# Stepwise substitutions in an antibody Fv against a halobacterial ubiquitin-like protein

The target is a ubiquitin-like domain-containing protein from Halobacteria, possibly a single domain of it.

Target sequence: MGERIHVEGTEVPVESGTTVQQLKERLGRDDGELATYEENGEVKVLGDRDIVADAVPEETNIILTDINT

Starting Fv, numbered sequentially along each chain: VH: QVKLQQSGAEFVKAGASVKLSCKTSGYTFTKRFIHWVKQSPGQGLEWIGEIFPLEDKTNYNQKFKGKATLTVDKSSSTAYMHLNSLTSEDSAVYYCTSRNGEDDSWGQGTTVTVSS VL: DIELTQSPLSLPVSLGDQASISCTSSQSPFDEDRYSLLHWYLQKPGQSPKLLIYTITTRVSGVPDRFSGSGSGTDFTLKISRVEAADLGIYFCSQDSPDSITFGGGTKLEIK

Folding the sequences together gives this model.
């Protein structure tokens, strides 16, 4: 059973145990990119080992940012 | 509430092996990494390695490859760490820990004392 | 592998003082990974470490707002604006990388 989240505006289905690291790998993204989302007007950071579906509300948009550019 | 309950203190002779346990509750066992951390007397924390039970995937600190082996028993929601060929350098408190976001839990620690 | 260097190793304070603890991560010339998943823990005497700050700045639920984390790149700081007795103990930074976790050497916050 999959859950739906958005990554940079695009809906992405994820399995309930998918980590942020696995999500980045699946999308072909750089391991070093930070995943962030906005909650109540604040930017929150996700760790690579966080479980995506559990860490964010449904419909949450996740941004991946290369912090070393 | 997430809880990690570790096995009791171990008093073992050099050259022996020990298997430490970490029983978890309060979350879905397969959905979090379990980490093991060593704290030697008067020293900082050393990460030993991790296991992700959903995929049976392990990563080890290079320093502990060959020393530590991490396993899980999904049916009992229990993680294990096997330490082999013990020496006095292995005498320490060993923690299991699990984290998902800011939800952080550590076991109470297991003291291993290795005698000559 | 990443090394985390904390300073100072010992930080004697009076209650009510401001305290500042530094954590600097190394950069290997062979490693292009960029890591800012830096956390802060407090280990009080006789206890397991407890997470205070997740990912540089996020205070864990129940952590007082006198604790603040900051930093970017390789340099990170934990500040305590008014030290209380309950804040005494050893502070560790840690940093996640894709296949490992590193801890700093610790900073002992203690009474002068």
């Amino acid at each position: 059973m999959g859950e739906r989240i958005h990554v940079e505006g695009t809906e992405v289905p994820v399995e309930s145990g998918t980590t942020v690291q696995q999500l980045k790998e699946r999308l072909g993204r750089d391991d070093g990119e930070l995943a962030t989302y906005e909650e109540n007007g604040e930017v929150k950071v996700l760790g690579d080992r966080d479980i995506v579906a559990d860490a964010v509300p449904e419909e949450t948009n996740i941004i991946l940012t290369d912090i070393n550019t | 509430q997430v809880k990690l309950q570790q096995s009791g203190a171990e008093f073992v002779k050099a050259g022996a092996s020990v298997k430490l346990s970490c029983k978890t509750s309060g979350y879905t066992f397969t959905k979090r990494f379990i980490h093991w951390v060593k704290q030697s007397p008067g020293q900082g924390l050393e990460w030993i390695g991790e296991i992700f039970p959903l995929e049976d995937k392990t990563n080890y600190n290079q320093k502990f490859k060959g020393k530590a082996t991490l396993t899980v028993d999904k049916s009992s929601s229990t993680a294990y760490m096997h330490l082999n060929s013990l020496t006095s350098e292995d005498s320490a408190v060993y923690y299991c820990t699990s984290r998902n976001g800011e939800d952080d839990s550590w076991g109470q620690g297991t003291t291993v004392t290795v005698s000559s | 592998d990443i090394e985390l260097t904390q300073s100072p190793l010992s930080l004697p304070v009076s209650l009510g003082d401001q305290a500042s603890i530094s954590c600097t991560s190394s950069q290997s010339p062979f490693d292009e990974d960029r890591y800012s998943l830096l956390h802060w823990y407090l280990q009080k005497p006789g206890q397991s470490p407890k997470l205070l700050i997740y990912t540089i700045t996020t205070r864990v639920s129940g952590v007082p707002d006198r604790f603040s984390g900051s930093g970017s790149g390789t340099d990170f700081t934990l500040k305590i604006s008014r030290v209380e007795a309950a804040d005494l103990g050893i502070y560790f930074c840690s940093q996640d990388s894709p296949d490992s976790i590193t801890f700093g050497g610790g900073t002992k916050l203690e009474i002068k």

All structures and binding outcomes here are computed predictions, and none comes from an assay.

## Step 1: Heavy-chain 52 and light-chain 100

With tyrosine in place of heavy-chain Phe52 and threonine in place of light-chain Ser100, predicted binding should persist essentially unchanged. Both substitutions are conservative, adding a hydroxyl in CDR-H2 and a methyl in CDR-L3. Neither Fv docks convincingly, so there are no contacts to compare. The starting design remains the template, the best design so far and the basis for the next step.

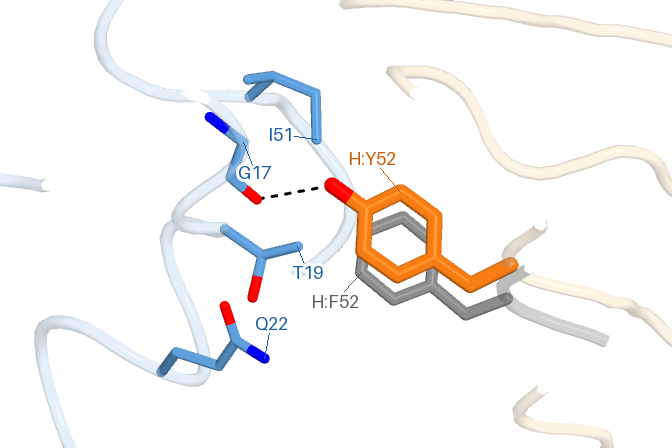
Tyrosine (orange, new) in place of heavy-chain Phe52 (gray, old), with target Gly17, Thr19, Gln22 and Ile51 (blue). Dashes in these pictures mark polar contacts in a single prediction; the text follows the consensus of the predictions, so the two can differ.

## Step 2: Heavy-chain 33

In silico, leucine in place of heavy-chain Phe33 lowers affinity relative to the template. This CDR-H1 position stays hydrophobic but loses its flat ring. With no reliable pose for either design, contacts cannot explain the decline. Phe33 stays.

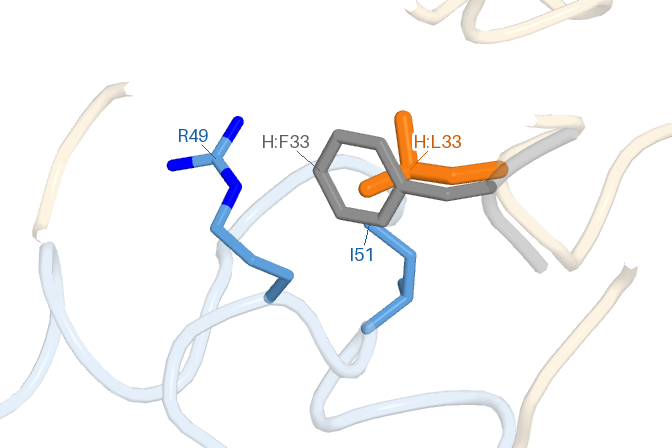
Leucine in place of heavy-chain Phe33, with target Arg49 and Ile51 and the old binder laid onto the new pose.

## Step 3: Heavy-chain 101 and light-chain 96

Valine in place of heavy-chain Gly101, together with glutamate in place of light-chain Asp96, yields a tighter predicted binder. A definite pose now emerges. In CDR-H3, Val101 rests against target Asp50 and Ala55, and its backbone hydrogen-bonds to Asp50. In CDR-L3, Glu96 forms a salt bridge with target Arg49.

Valine supplies nonpolar surface that glycine lacks, and glutamate reaches one methylene farther than aspartate. Either could account for the gain, and both enter the template.

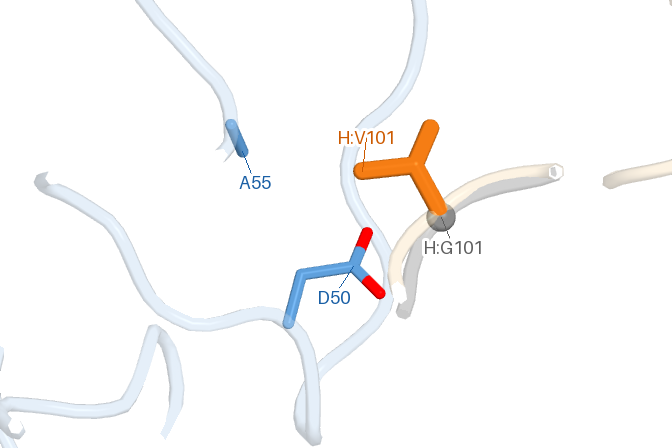
Valine in place of heavy-chain Gly101, with target Asp50 and Ala55.

## Step 4: Heavy-chain 52

The variant with isoleucine in place of heavy-chain Phe52 behaves as a weaker binder in the model. Phenylalanine lies against target Thr19 and Ile51, whereas isoleucine makes no lasting contact. Heavy-chain Lys31 and Leu54 also lose their packing against target Ser16 and Gly17, respectively. The position probably needs the reach of an aromatic ring, which fits the tolerance of tyrosine in step 1. Phe52 is retained.

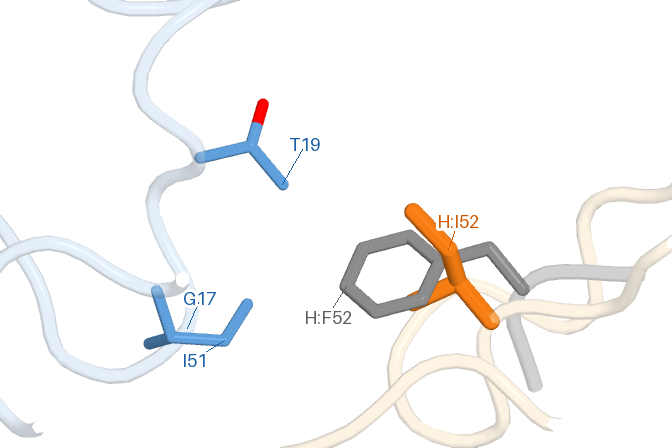
Isoleucine in place of heavy-chain Phe52, with target Gly17, Thr19 and Ile51.

## Step 5: Heavy-chain 31 and 54, light-chain 34

With histidine in place of heavy-chain Lys31, glutamine in place of heavy-chain Leu54 and serine in place of light-chain Arg34, the Fv is expected to bind far more avidly.

In CDR-H1, Lys31 packs against target Ser16 and pairs with target Asp54. His31 gives up that salt bridge but covers both Ser16 and Gly17. In CDR-H2, Leu54 simply leans on target Gly17, while Gln54 hydrogen-bonds to its backbone and to target Gln22. An amide plausibly suits this polar patch better than a hydrocarbon does.

In CDR-L1, Arg34 grazes target Gly32 and Ile67, and Ser34 grazes only Gly32. Light-chain Glu96 also gains packing against target Arg49. The credit cannot be divided among the three substitutions, and all join the template.

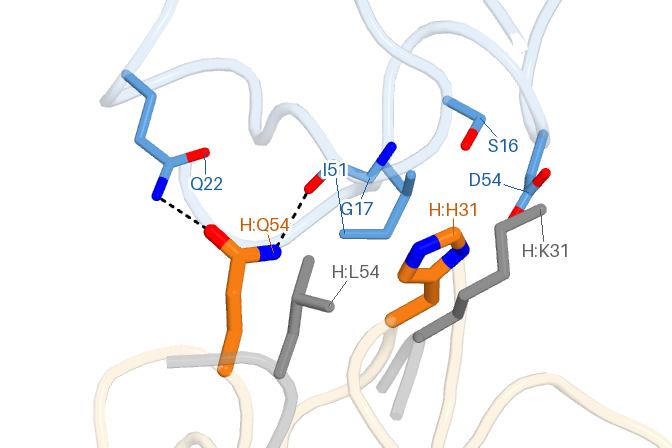
Histidine in place of heavy-chain Lys31 and glutamine in place of heavy-chain Leu54, with target Ser16, Gly17, Gln22, Ile51 and Asp54.

## Step 6: Light-chain 35

When glutamine is put in place of light-chain Tyr35, predicted binding should weaken sharply. This CDR-L1 tyrosine lies across target Gly32, Glu33 and Leu34 and hydrogen-bonds to target Asp48. The variant no longer settles into a dependable pose. Glutamine can still form hydrogen bonds, so the missing ring is the likelier cause. The template keeps Tyr35.

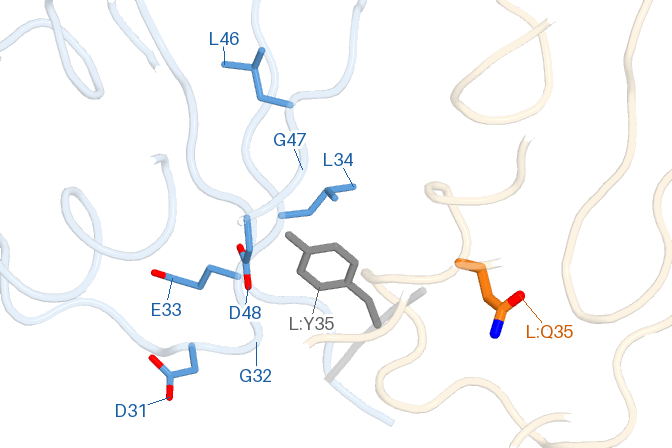
Glutamine in place of light-chain Tyr35, laid onto the earlier pose, with target Asp31, Gly32, Glu33, Leu34, Leu46, Gly47 and Asp48.

## Step 7: Light-chain 31 and 97

Computed affinity falls far below the template's with serine in place of light-chain Asp31 and glycine in place of light-chain Ser97. The pose becomes uncertain. In the template, Asp31 of CDR-L1 has no stable contact, while the backbone of Ser97 in CDR-L3 hydrogen-bonds to target Arg49. Glycine retains those backbone atoms but may make the loop too flexible to present them, although this pair alone cannot establish that. Neither substitution is kept.

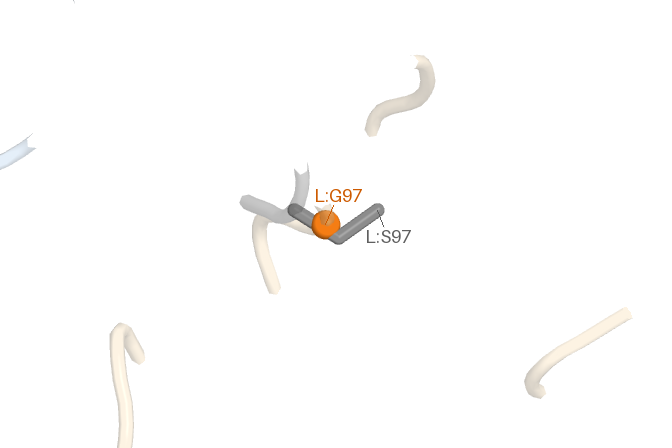
Glycine in place of light-chain Ser97, laid onto the earlier pose, with no target residue near enough to draw.

## Step 8: Light-chain 30 and 37

Isoleucine in place of light-chain Phe30, combined with threonine in place of light-chain Leu37, yields a much looser predicted binder. Both original CDR-L1 residues make hydrophobic contacts, Phe30 with target Ile67 and Leu37 with the target's strand residue Val45. The variant has no reliable pose. Shorter side chains, one of them polar, may leave both patches poorly covered, but their separate effects are unknown. The template is unchanged.

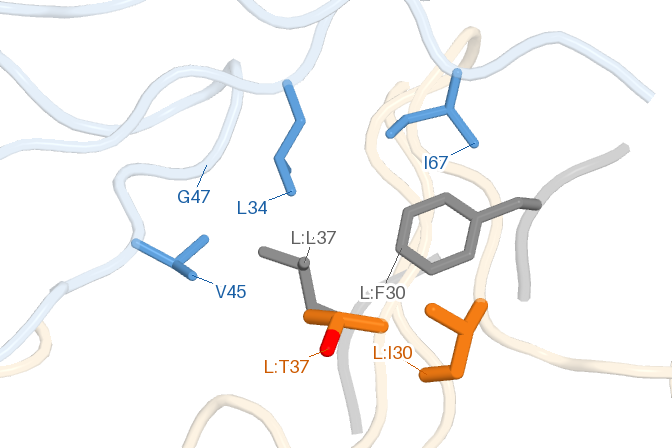
Isoleucine in place of light-chain Phe30 and threonine in place of light-chain Leu37, laid onto the earlier pose, with target Leu34, Val45, Gly47 and Ile67.

## Step 9: Heavy-chain 100 and light-chain 35

The variant with phenylalanine in place of heavy-chain Asn100 and lysine in place of light-chain Tyr35 is modelled as a severely compromised binder. Asn100 in CDR-H3 hydrogen-bonds to the backbone of target Ile51. Phenylalanine cannot supply that side-chain bond and instead presses against target Asp50, Asp54 and Ala55. Of the tyrosine's contacts, Lys35 preserves only the one with target Gly32.

The pose shifts: heavy-chain His31 moves from target Ser16 and Gly17 to Ile51 and Asp54, and heavy-chain Val101 loses its packing with Asp50. Given step 6, removing Tyr35 could be enough to explain the drop, so the cost of Phe100 is uncertain. Both are discarded.

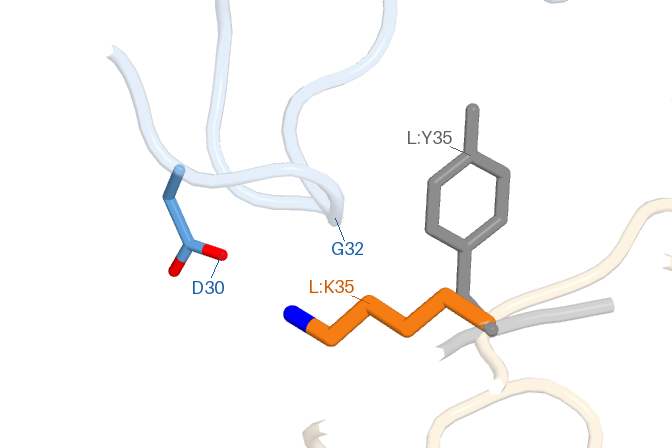
Lysine in place of light-chain Tyr35, with target Asp30 and Gly32 and the old binder laid onto the new pose.

## Step 10: Light-chain 99

With lysine in place of light-chain Asp99, the Fv is expected to bind much as before. Either residue only brushes target Arg49 from CDR-L3, which probably explains why a charge reversal matters so little. Light-chain Tyr35 trades packing with target Gly32 for closer contact with Asp48, and light-chain Glu96 loses its packing against Arg49. The template retains Asp99.

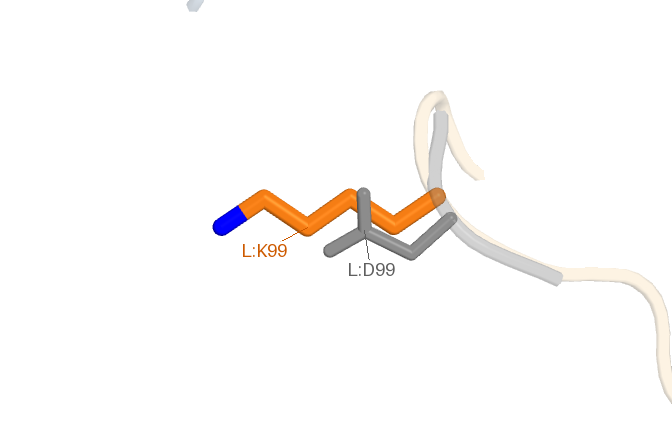
Lysine in place of light-chain Asp99, with no target residue near enough to draw.

## Step 11: Light-chain 54

When phenylalanine is put in place of light-chain Tyr54, predicted binding should hold roughly steady. This framework tyrosine hydrogen-bonds to target Asp50, whereas phenylalanine merely skims target Val45. The bond appears dispensable, perhaps because water can satisfy the aspartate about as well. With nothing gained, Tyr54 stays.

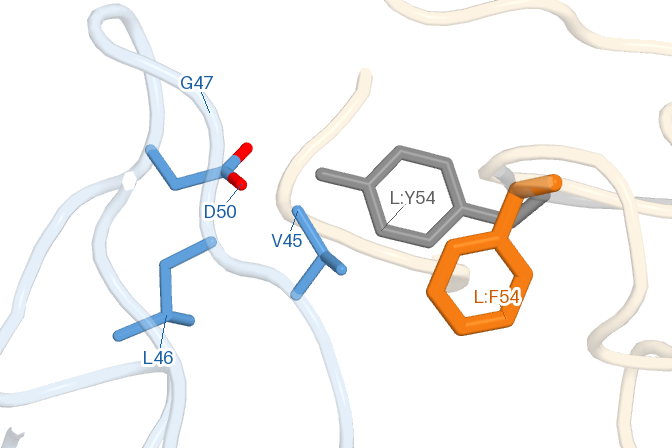
Phenylalanine in place of light-chain Tyr54, with target Val45, Leu46, Gly47 and Asp50.

## Step 12: Heavy-chain 33 and light-chain 55

In silico, affinity declines steeply with arginine in place of heavy-chain Phe33 and tyrosine in place of light-chain Thr55. Phe33 packs against target Arg49, and arginine maintains that contact but sets two positive charges side by side. In CDR-L2, Tyr55 keeps threonine's contact with target Val45 and adds hydrogen bonds to target Asp50 and the Gly47 backbone. The pose shifts, and light-chain Tyr54 loses its bond to Asp50.

Repulsion is a plausible cause, though the bulkier Tyr55 may contribute. The new hydrogen bonds do not compensate, and the template stands.

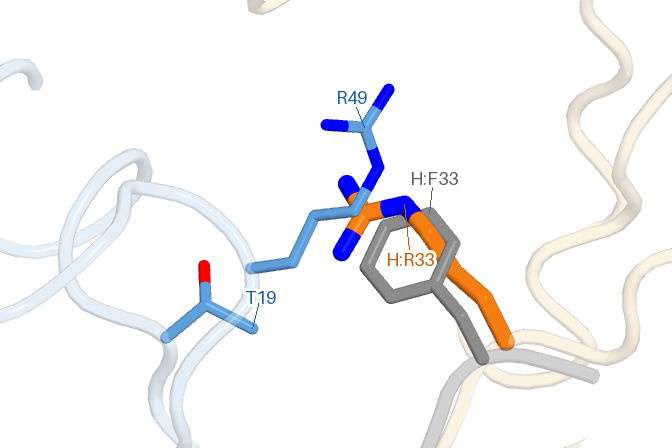
Arginine in place of heavy-chain Phe33, with target Thr19 and Arg49.

## Step 13: Heavy-chain 31, light-chain 31 and 37

Asparagine in place of heavy-chain His31, serine in place of light-chain Asp31 and isoleucine in place of light-chain Leu37 together yield a looser predicted binder. Where histidine sits against target Ser16 and Gly17, asparagine only grazes them, along with Ile51 and Asp54. Ser31 gains a backbone hydrogen bond to target Asn68, and Ile37 still meets target Val45.

Elsewhere in the light chain, Tyr35 adds contacts with target Asp48 and Tyr54 loses its bond to Asp50. Reduced packing at heavy-chain 31 is a reasonable but unproven explanation. None of the three is adopted.

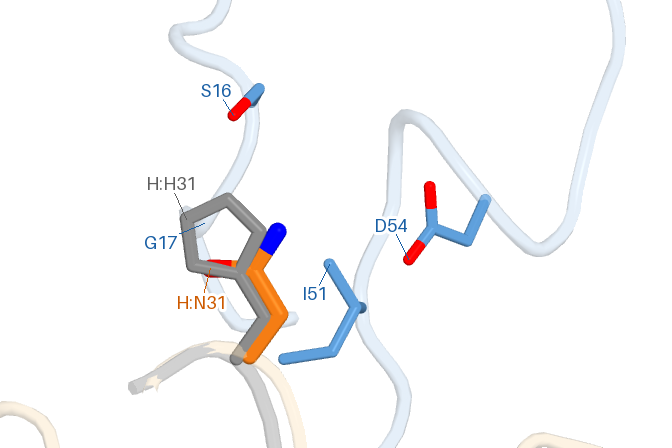
Asparagine in place of heavy-chain His31, with target Ser16, Gly17, Ile51 and Asp54.

## Step 14: Light-chain 31, 33 and 99

The light-chain variant with serine in place of Asp31, asparagine in place of Asp33 and lysine in place of Asp99 is modelled as about equivalent to the template. All three positions are peripheral. Position 31 has no persistent contact before or after, position 33 in CDR-L1 loses faint contacts with target Asp31 and Gly32, and position 99 still brushes target Arg49. Removing these negative charges brings no net predicted benefit even against an acidic target, and the template is kept.

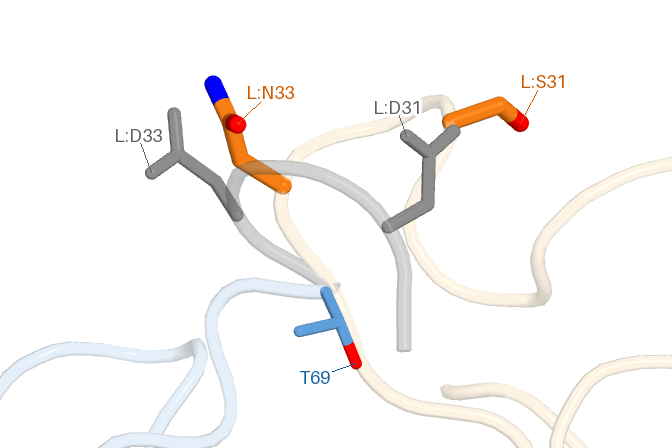
Asparagine in place of light-chain Asp33 and serine in place of light-chain Asp31, with target Thr69.

## Step 15: Light-chain 31

With serine in place of light-chain Asp31 as the only substitution, the Fv is expected to bind more avidly. Aspartate has no steady partner, and serine only just reaches target Asn68, so the contacts do not explain the gain. Ser31 enters the template.

This result suggests that the accompanying substitutions cause the losses in steps 7 and 13, and mask the benefit in step 14. In step 7, that points to light-chain Gly97.

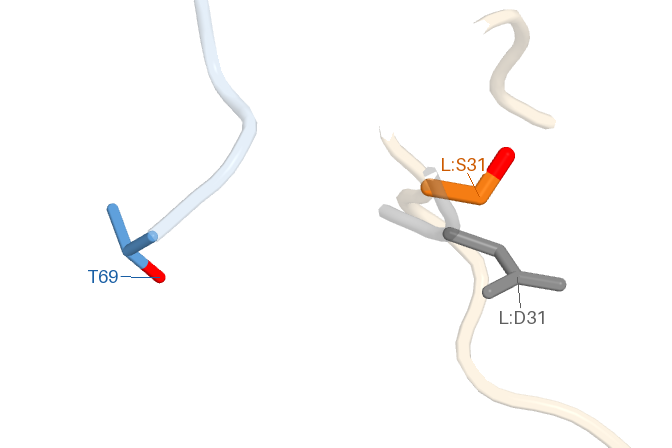
Serine in place of light-chain Asp31, with target Thr69.

## Step 16: Heavy-chain 33 and light-chain 31

When leucine is put in place of heavy-chain Phe33 and arginine in place of light-chain Ser31, predicted binding should weaken greatly. Leucine still packs against target Arg49, but heavy-chain His31 loses a hydrogen bond to target Asp54, and heavy-chain Phe52 loses contact with target Ile51. Light-chain Arg31 and Glu32 both gain backbone hydrogen bonds to target Asn68.

Steps 2 and 12 also remove Phe33 and fare worse, suggesting that its ring matters, perhaps by stacking against the target arginine. A cost from Arg31 cannot be excluded. The template is unchanged.

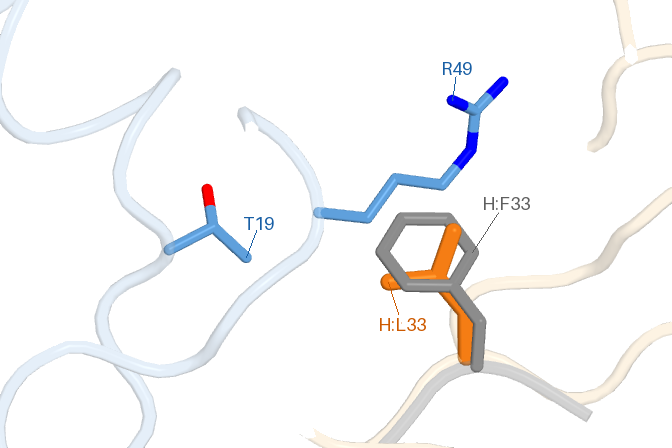
Leucine in place of heavy-chain Phe33, with target Thr19 and Arg49.

## Step 17: Light-chain 30, 96 and 97

Computed affinity drops far below the template's with isoleucine in place of light-chain Phe30, asparagine in place of light-chain Glu96 and alanine in place of light-chain Ser97. No trustworthy pose remains. In the template, Phe30 covers target Ile67, while Glu96 and the Ser97 backbone hold target Arg49. Neutral asparagine cannot form glutamate's salt bridge, but the other two positions also figure in the large losses of steps 7 and 8, so no single cause can be assigned. All three substitutions are set aside.

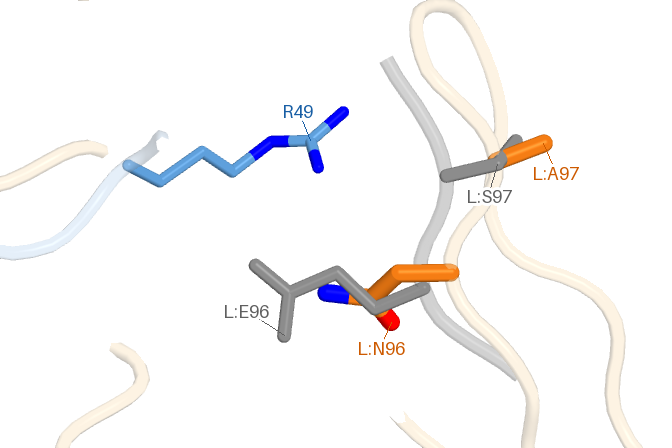
Asparagine in place of light-chain Glu96 and alanine in place of light-chain Ser97, laid onto the earlier pose, with target Arg49.

## The resulting design

The best design is the template from step 15. It differs from the start by heavy-chain His31, Gln54 and Val101 and light-chain Ser31, Ser34 and Glu96. Its predicted binding is far better than the starting design's, although confidence in the interface is only moderate.

Final sequence: VH: QVKLQQSGAEFVKAGASVKLSCKTSGYTFTHRFIHWVKQSPGQGLEWIGEIFPQEDKTNYNQKFKGKATLTVDKSSSTAYMHLNSLTSEDSAVYYCTSRNVEDDSWGQGTTVTVSS VL: DIELTQSPLSLPVSLGDQASISCTSSQSPFSEDSYSLLHWYLQKPGQSPKLLIYTITTRVSGVPDRFSGSGSGTDFTLKISRVEAADLGIYFCSQESPDSITFGGGTKLEIK

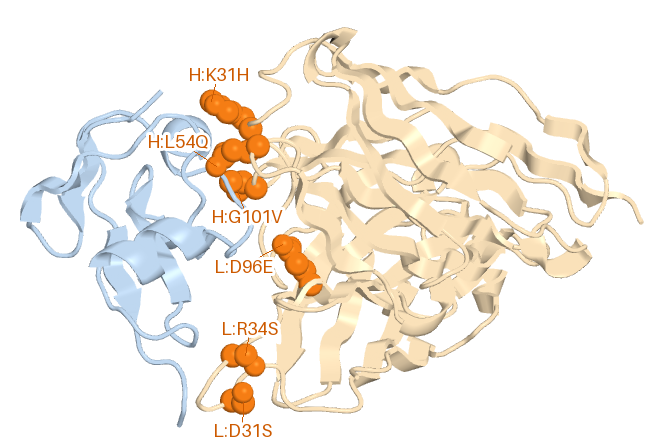
The final complex, with the target pale blue, the binder pale orange and side chains that differ from the start as orange spheres.

## What this target wants from a binder

The predictions favor an interface centered on target Arg49. It is held by salt bridges from heavy-chain Glu50 and light-chain Glu96, backbone hydrogen bonds from light-chain Ser97 and Pro98, and the ring of heavy-chain Phe33.

Around this center, they favor aromatic side chains: heavy-chain Phe52 against target Thr19 and Ile51, and light-chain Tyr35 across target Gly32 to Leu34, with a hydrogen bond to Asp48. Nonpolar contacts come from light-chain Phe30 at target Ile67, light-chain Leu37 at target Val45 and heavy-chain Val101 at target Ala55, though none is tested alone.

Polar heavy-chain residues complete the modelled interface. His31 covers target Ser16 and Gly17 and bonds to Asp54, Gln54 and Asn100 bond to the target backbone at Gly17 and Ile51, and Glu55 bonds to target Gln22. In the light chain, serine is preferred to aspartate at position 31, while the charge at 99 and the hydroxyl at 54 matter little.

The predictions disfavor replacing the interface rings with non-aromatic side chains. Less certainly, they disfavor a positive charge pressed against target Arg49, a neutral residue at light-chain 96 and glycine at light-chain 97. Extra hydrogen bonds do not rescue the variants that give up a central aromatic residue.